# Mutating a nanobody against a bacterial YcfA-like protein

The target, a bacterial YcfA-like protein: MTKIDKLIARLLAKPKDLTFDELVAIFKSFGFEVGNKGKTSGSRVEFYSEELDISFYTHKPHPSSIVKSYVIKEVIVFLKEKELL

The starting nanobody (VHH): EVQLVESGGGLVQPGGSLRLSCTASGMILSIIAMGWYRQAPGNQRELAATILSDGTTNYADSVKGRFTISRDKNTVYLQMNSLKPEDTAVYYCHLFERLTAIRYAEYWGQGTQVTVSS

Modelled complex:
């Protein structure tokens, strides 16, 4: 069982303390790259999979590094819809 | 294909105990975690307890000290002591597994009702 396996298990429990760095690690484990893309400010973040040609958009949390609950729910739905979960 | 079958729910008085069990069957590749989630009417499903394949356990704050999760192969148990009316919910067995290097799956049981009532 890997550190990433534990992190994804933590995501599924809908934690109140998931950090943005942890979210990045989760997306990278599924082959996504992280970057700024599009027309908005530098706080907008895109998780892009070249292999799957799909993207998930969010904003970097401010002022804390803690990902909000609704974003965690959206991430879980996204990963399930793409059959990664 | 993977099926989870819960048992052990029921009606109990406050302060009582129940023991839930759940057995997973089918083609299971690599279990990462098994656990119990619960959902009261009008609420979202929430974690009660989880046990990782390395034996690490996690509990919701509301059940710490009262609930104990354990696992034997493909069967997970939840010992629920000092039950309170607020523990009333449908309890769902959960299995999280790794399918490949980058694919995972989660499975749910049909739920077992726990009712704590005086």
């Amino acid at each position: 069982m890997t550190k990433i396996d534990k992190l994804i298990a933590r995501l599924l429990a809908k934690p109140k303390d998931l950090t943005f760095d942890e979210l990045v690690a989760i997306f990278k484990s599924f082959g996504f790259e992280v970057g700024n893309k599009g027309k908005t400010s530098g706080s907008r973040v895109e998780f892009y999979s070249e292999e799957l040609d799909i993207s998930f958009y969010t904003h970097k949390p401010h002022p804390s590094s803690i990902v909000k609950s609704y974003v965690i729910k959206e991430v879980i739905v996204f990963l399930k819809e793409k059959e990664l979960l | 294909e993977v099926q989870l079958v819960e048992s052990g729910g029921g009606l109990v008085q406050p302060g009582g105990s129940l023991r839930l069990s759940c057995t997973a069957s089918g083609m299971i590749l690599s279990i990462i975690a098994m656990g119990w989630y619960r959902q009261a009417p009008g609420n979202q499903r929430e974690l009660a307890a989880t046990i990782l394949s390395d034996g690490t356990t996690n509990y919701a704050d509301s059940v710490k000290g009262r609930f104990t999760i354990s696992r034997d192969k493909n069967t997970v148990y939840l010992q629920m002591n000092s039950l309170k009316p607020e523990d009333t919910a449908v309890y769902y067995c959960h299995l999280f597994e790794r399918l490949t290097a980058i694919r995972y799956a989660e499975y749910w049981g049909q739920g077992t009702q726990v009712t704590v009532s005086s």

The target site includes helical residues such as Asp5, Lys6, Ile8, Ala9, Leu12, Phe30, Lys73 and Lys80, with Met1 and Glu83 to Leu85 in loops. Residues are numbered sequentially along each chain, not by an antibody scheme.

Every structure and binding outcome here comes from computation, not experiment. Each step mutates the parent sequence, meaning the best design so far, and is compared with it.

## Step 1: F96Y/E106L

In the nanobody's CDR3, Phe96 rests against target Ile8, Ala9 and Leu12, while Glu106 touches Leu12 and forms a salt bridge with Lys80. Should F96Y/E106L go into the affinity-maturation round?

Prediction: No; it seems to undermine binding severely, leaving no reliable model of the complex. A hydroxyl on a nonpolar patch or the lost salt bridge could be responsible.

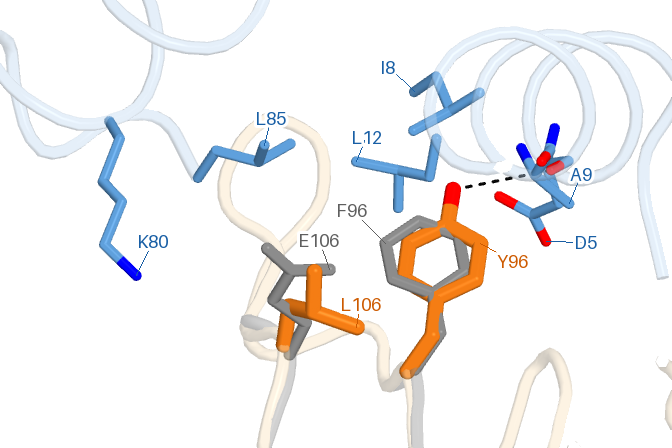
F96Y/E106L near target Ile8, Ala9, Leu12 and Lys80, with old side chains gray, new ones orange and target residues blue. Dashes in these pictures mark polar contacts in a single prediction; the description keeps to bonds found in a majority of the models.

## Step 2: R98E

Arg98 in CDR3 forms a salt bridge with target Asp5. How would R98E change the interaction with the target?

Prediction: It would weaken it greatly. The variant finds no convincing placement, probably because two negative charges now face each other.

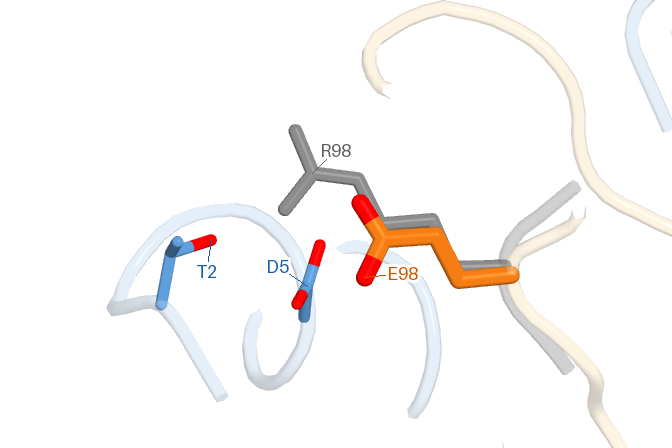
R98E, overlaid on the parent's pose, with target Thr2 and Asp5.

## Step 3: R98T/R103V

Arg98 pairs with target Asp5, and CDR3's Arg103 only grazes target Glu83 and Leu84. Does R98T/R103V weaken or strengthen the association with the target?

Prediction: Weakens it sharply, with no dependable binding mode. Losing the Asp5 salt bridge again is a plausible cause, though R103V may contribute.

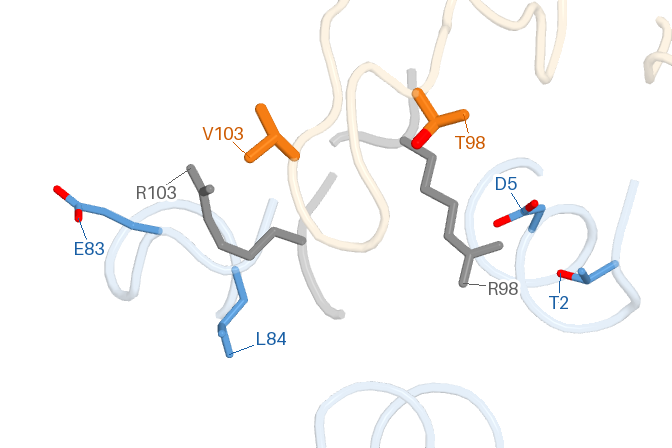
R98T/R103V with target Asp5, Glu83 and Leu84.

## Step 4: F96L

Phe96 covers the nonpolar patch of target Ile8, Ala9 and Leu12. Should F96L go into the affinity-maturation round?

Prediction: Yes; it seems to boost binding. Leu96 meets the same residues, so the contacts alone do not explain the gain; a smaller nonpolar side chain may fit the helix more comfortably. F96L joins the parent sequence.

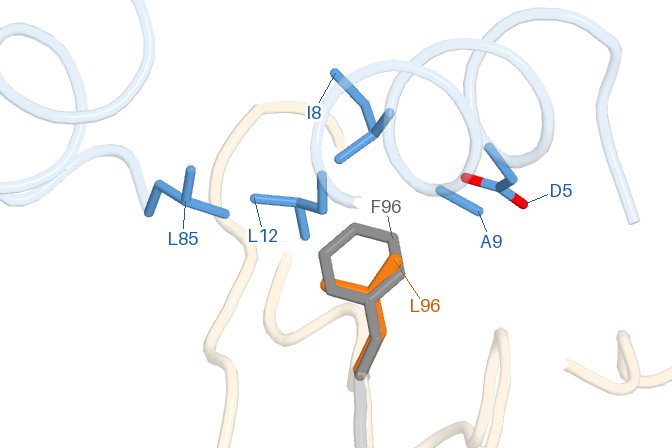
F96L with target Ile8, Ala9 and Leu12.

## Step 5: Y104L

Tyr104 in CDR3 lies against target Asp5, Ile8 and Phe30, hydrogen-bonds to Asp5, and makes a backbone-to-backbone hydrogen bond with Leu84. How would Y104L change the interaction?

Prediction: It likely wouldn't change it. Leu104 loses Asp5 but keeps Ile8, Phe30 and the backbone bond, suggesting that the side-chain hydrogen bond is dispensable. Tyr104 stays.

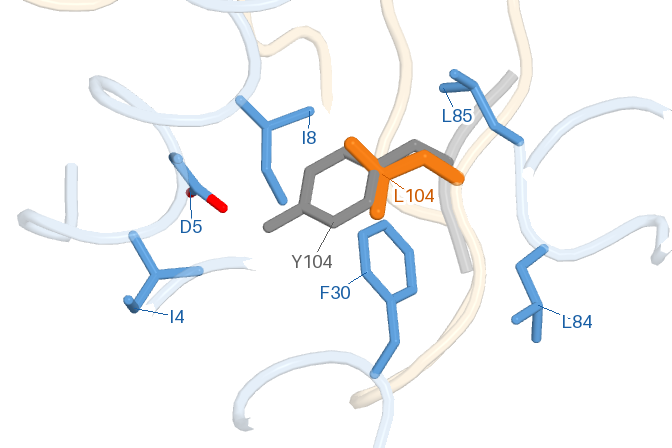
Y104L with target Asp5, Ile8, Phe30 and Leu84.

## Step 6: I32F

Ile32 in CDR1 sits against target Met1 and Asp5. Does I32F weaken or strengthen the association?

Prediction: Weakens it drastically. The complex cannot be modelled with confidence, perhaps because the ring is too bulky for this space.

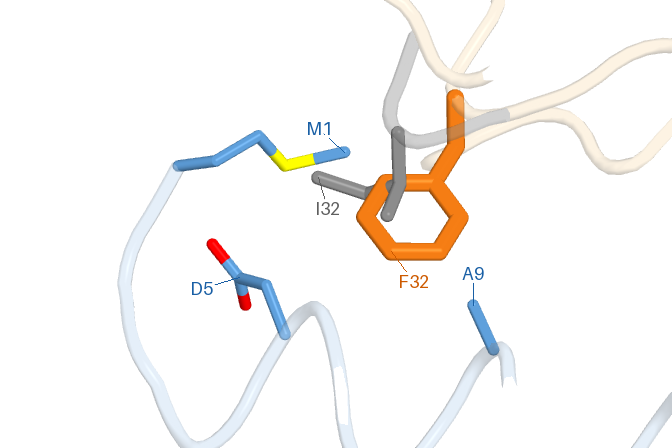
I32F with target Met1, Asp5 and Ala9.

## Step 7: I32V

Valine is one carbon smaller than Ile32, which contacts target Met1 and Asp5. Should I32V go into the affinity-maturation round?

Prediction: Optional; binding seems unaffected. Val32 reaches both residues, so the extra carbon appears unnecessary. The parent sequence keeps Ile32.

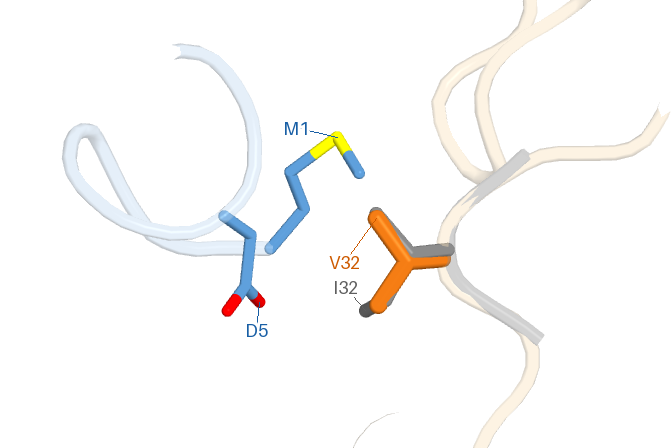
I32V with target Met1 and Asp5.

## Step 8: Y104W

Tyr104 contacts target Asp5, Ile8, Phe30 and the Leu84 backbone. How would Y104W change the interaction?

Prediction: Probably very little. Trp104 retains both hydrogen bonds and the packing on Ile8 and Phe30, and also reaches Ile4. The position seems to accept large hydrophobic side chains without rewarding extra bulk. Tyr104 remains.

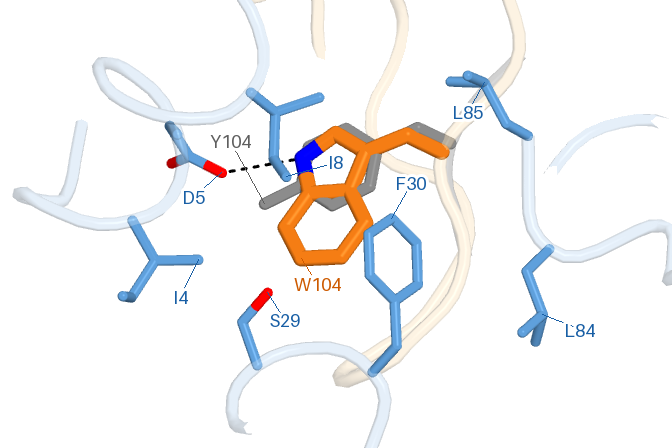
Y104W with target Ile4, Asp5, Ile8, Phe30 and Leu84.

## Step 9: L96N/Y104H

Leu96 and Tyr104 both touch target Ile8, with Leu96 also on Ala9 and Leu12, and Tyr104 on Asp5, Phe30 and Leu84. Does L96N/Y104H weaken or strengthen the association?

Prediction: Weakens it greatly, and no trustworthy pose emerges. More polar side chains probably suit this hydrophobic surface poorly, but their separate effects are unknown.

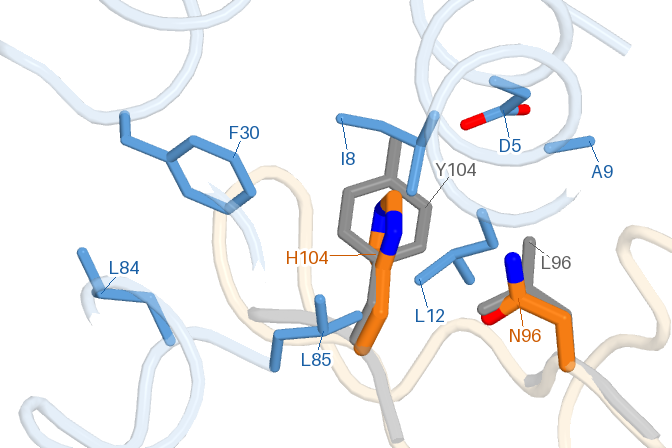
L96N/Y104H, overlaid on the parent's pose, with target Ile8, Ala9, Leu12 and Phe30.

## Step 10: I32T/L52N

Ile32 and CDR2's Leu52 both press against target Met1, and Ile32 also touches Asp5. Should I32T/L52N go into the affinity-maturation round?

Prediction: No; binding seems much poorer, and the nanobody's placement becomes uncertain. Met1 may need nonpolar neighbors, although either mutation could be the cause.

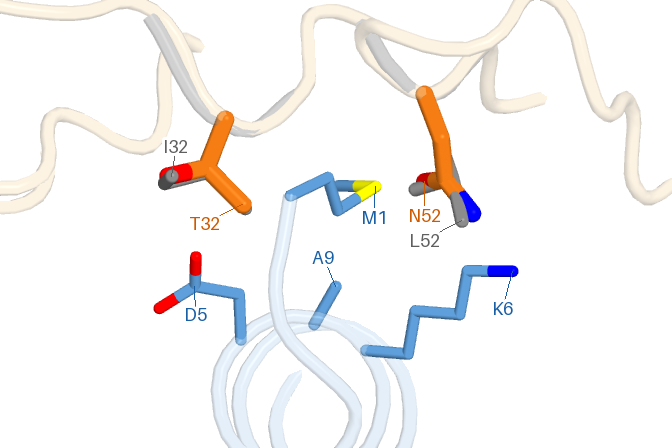
I32T/L52N, overlaid on the parent's pose, with target Met1, Asp5 and Lys6.

## Step 11: H94L

His94, at the base of CDR3, has no consistent contact with the target. How would H94L change the interaction?

Prediction: It would weaken it substantially. Leu94 makes no consistent contact either, so the contacts offer no explanation. His94 might help shape the loop.

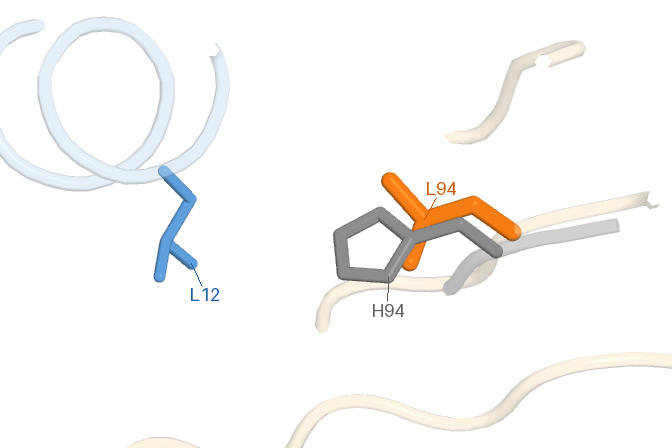
H94L with target Leu12.

## Step 12: D54T

Asp54 in CDR2 touches target Met1 and forms a salt bridge with Lys6. Does D54T weaken or strengthen the association?

Prediction: Weakens it, though less than the preceding mutation. Thr54 still touches Met1 but carries no charge, so the missing Lys6 salt bridge is the likely cost.

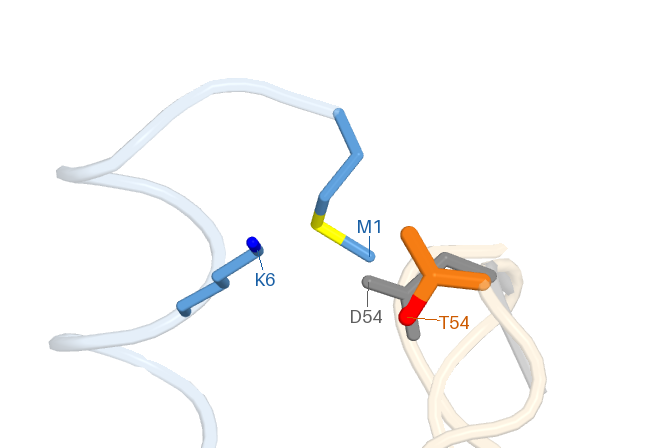
D54T with target Met1 and Lys6.

## Step 13: T56S/I102M

Thr56 in CDR2 has no lasting target contact, and Ile102 in CDR3 just brushes target Ser29, Phe30 and Leu84. Should T56S/I102M go into the affinity-maturation round?

Prediction: Yes; it seems to improve binding. Met102 settles against Phe30, while Ser56 still makes no lasting contact. Methionine's flexible reach may explain the gain, but neither mutation is tested alone. Both enter the parent sequence.

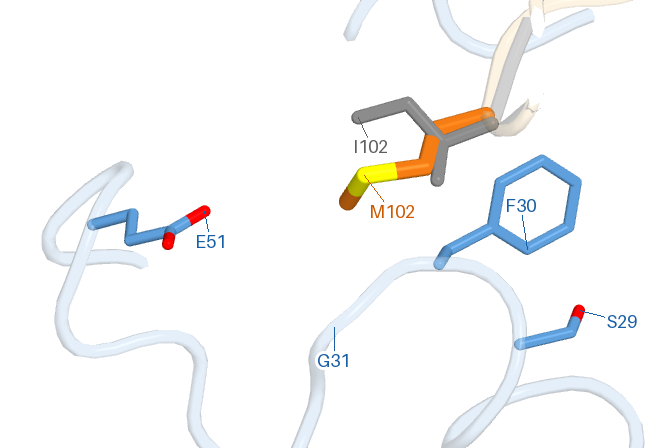
I102M with target Ser29, Phe30 and Gly31.

## Step 14: I32E/A105S

Ile32 rests on target Met1 and Asp5, while Ala105 in CDR3 makes only marginal contact with target Leu85. How would I32E/A105S change the interaction?

Prediction: It would weaken it severely, leaving no credible pose. Repulsion between Glu32 and Asp5 is plausible, though A105S cannot be ruled out.

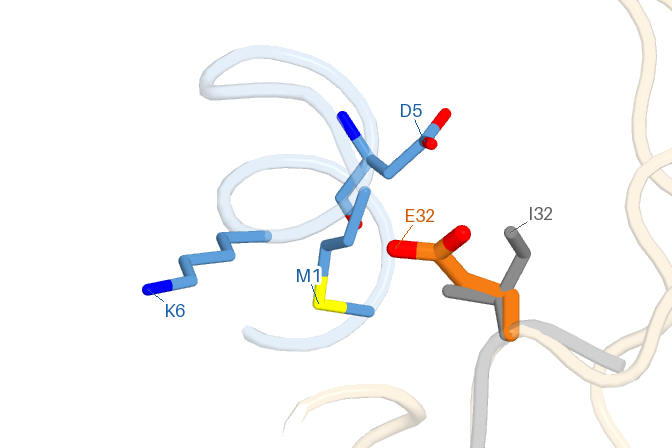
I32E, overlaid on the parent's pose, with target Met1, Asp5 and Lys6.

## Step 15: I32P

Proline would put a compact ring where Ile32 meets target Met1 and Asp5. Does I32P weaken or strengthen the association?

Prediction: Does neither. Pro32 keeps Asp5 but loses Met1, and the nanobody's Glu106 stops packing against target Lys80. As with valine, a small nonpolar residue seems sufficient. Ile32 is retained.

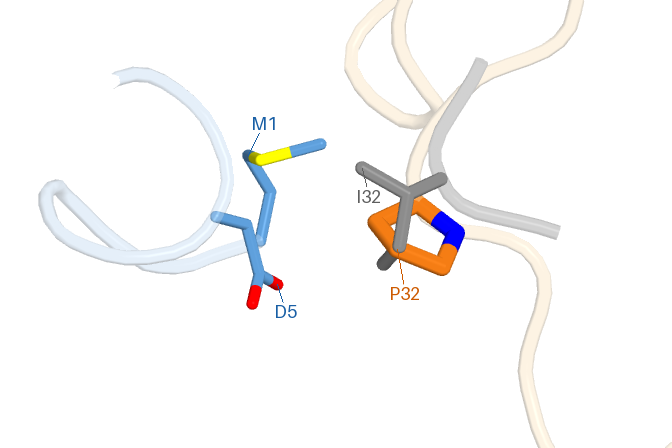
I32P with target Met1 and Asp5.

## Step 16: E106D

Glu106 lies against target Leu12 and Lys80 and forms a salt bridge with the lysine. Should E106D go into the affinity-maturation round?

Prediction: Yes; binding is expected to improve. Asp106 keeps Leu12 and the salt bridge but no longer packs against Lys80. No new contact explains the gain; a shorter acid may hold the charge pair with less flexibility. E106D joins the parent sequence.

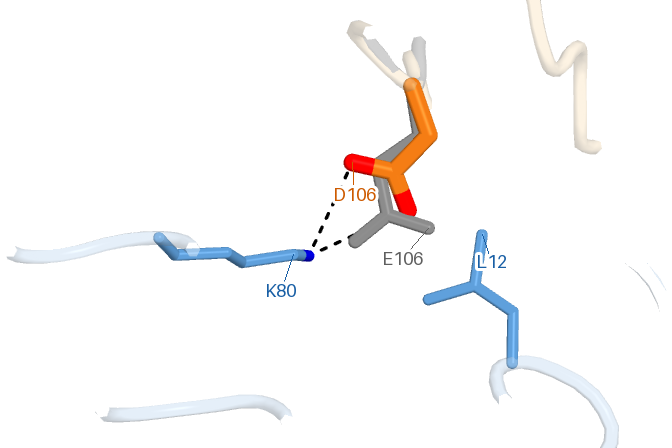
E106D with target Leu12 and Lys80.

## Step 17: S30R

Ser30 in CDR1 makes no persistent target contact. How would S30R change the interaction?

Prediction: It likely wouldn't change it. Arg30 finds no persistent partner, probably leaving its charge in solvent, and nearby Ile32 loses touch with target Met1. Ser30 stays.

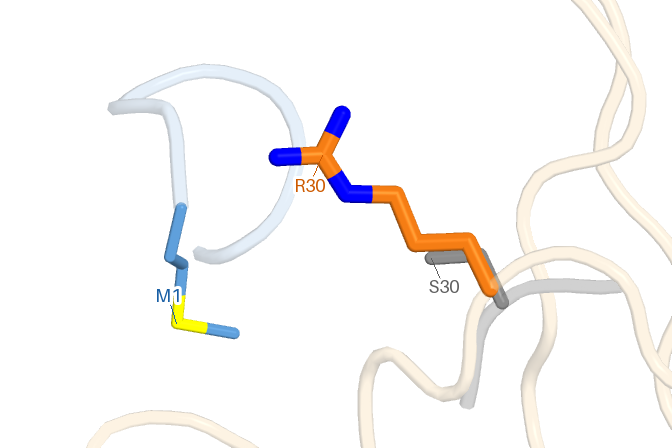
S30R with target Met1.

## The resulting design

The best design overall comes from step 16 and carries T56S/F96L/I102M/E106D: EVQLVESGGGLVQPGGSLRLSCTASGMILSIIAMGWYRQAPGNQRELAATILSDGSTNYADSVKGRFTISRDKNTVYLQMNSLKPEDTAVYYCHLLERLTAMRYADYWGQGTQVTVSS

It is predicted to bind far better than the starting nanobody, with a confidently modelled interface. That model also has hydrogen bonds from nanobody Tyr37 and Arg103 to the backbones of target Leu12 and Glu83, respectively, and from nanobody Gln44 to target Lys73.

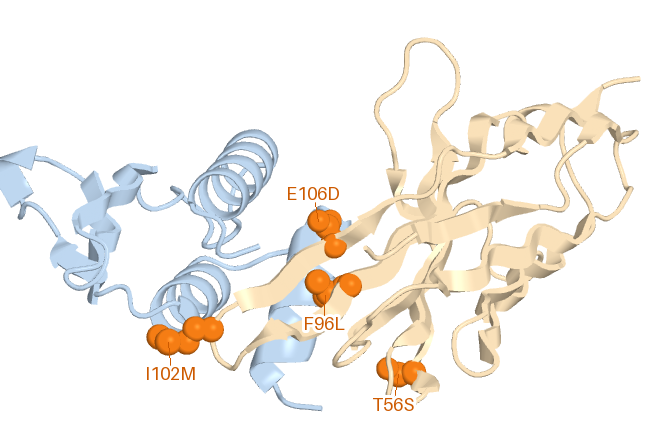
The whole final complex, with the target pale blue, the nanobody pale orange and side chains that differ from the start as orange spheres.

## What this target wants from a binder

The predictions favor hydrophobic coverage of target Ile8, Ala9, Leu12 and Phe30. Leucine outperforms phenylalanine at nanobody position 96, while tyrosine, leucine and tryptophan all serve at 104, each keeping the backbone bond to target Leu84. Met102 adds packing on Phe30, though its apparent benefit is inseparable from T56S. Near target Met1 and Asp5, position 32 suits isoleucine, valine or proline, and Leu52 is best retained.

They also favor complementary charges: nanobody Arg98 for target Asp5, Asp54 for Lys6, and an acid at 106, preferably aspartate, for Lys80.

The models argue against reversing the charge at 98, removing it at 54, placing phenylalanine at 32, or replacing His94 with leucine. Polar substitutions at 32, 52, 96 and 104 also look risky, although that evidence comes only from paired mutations.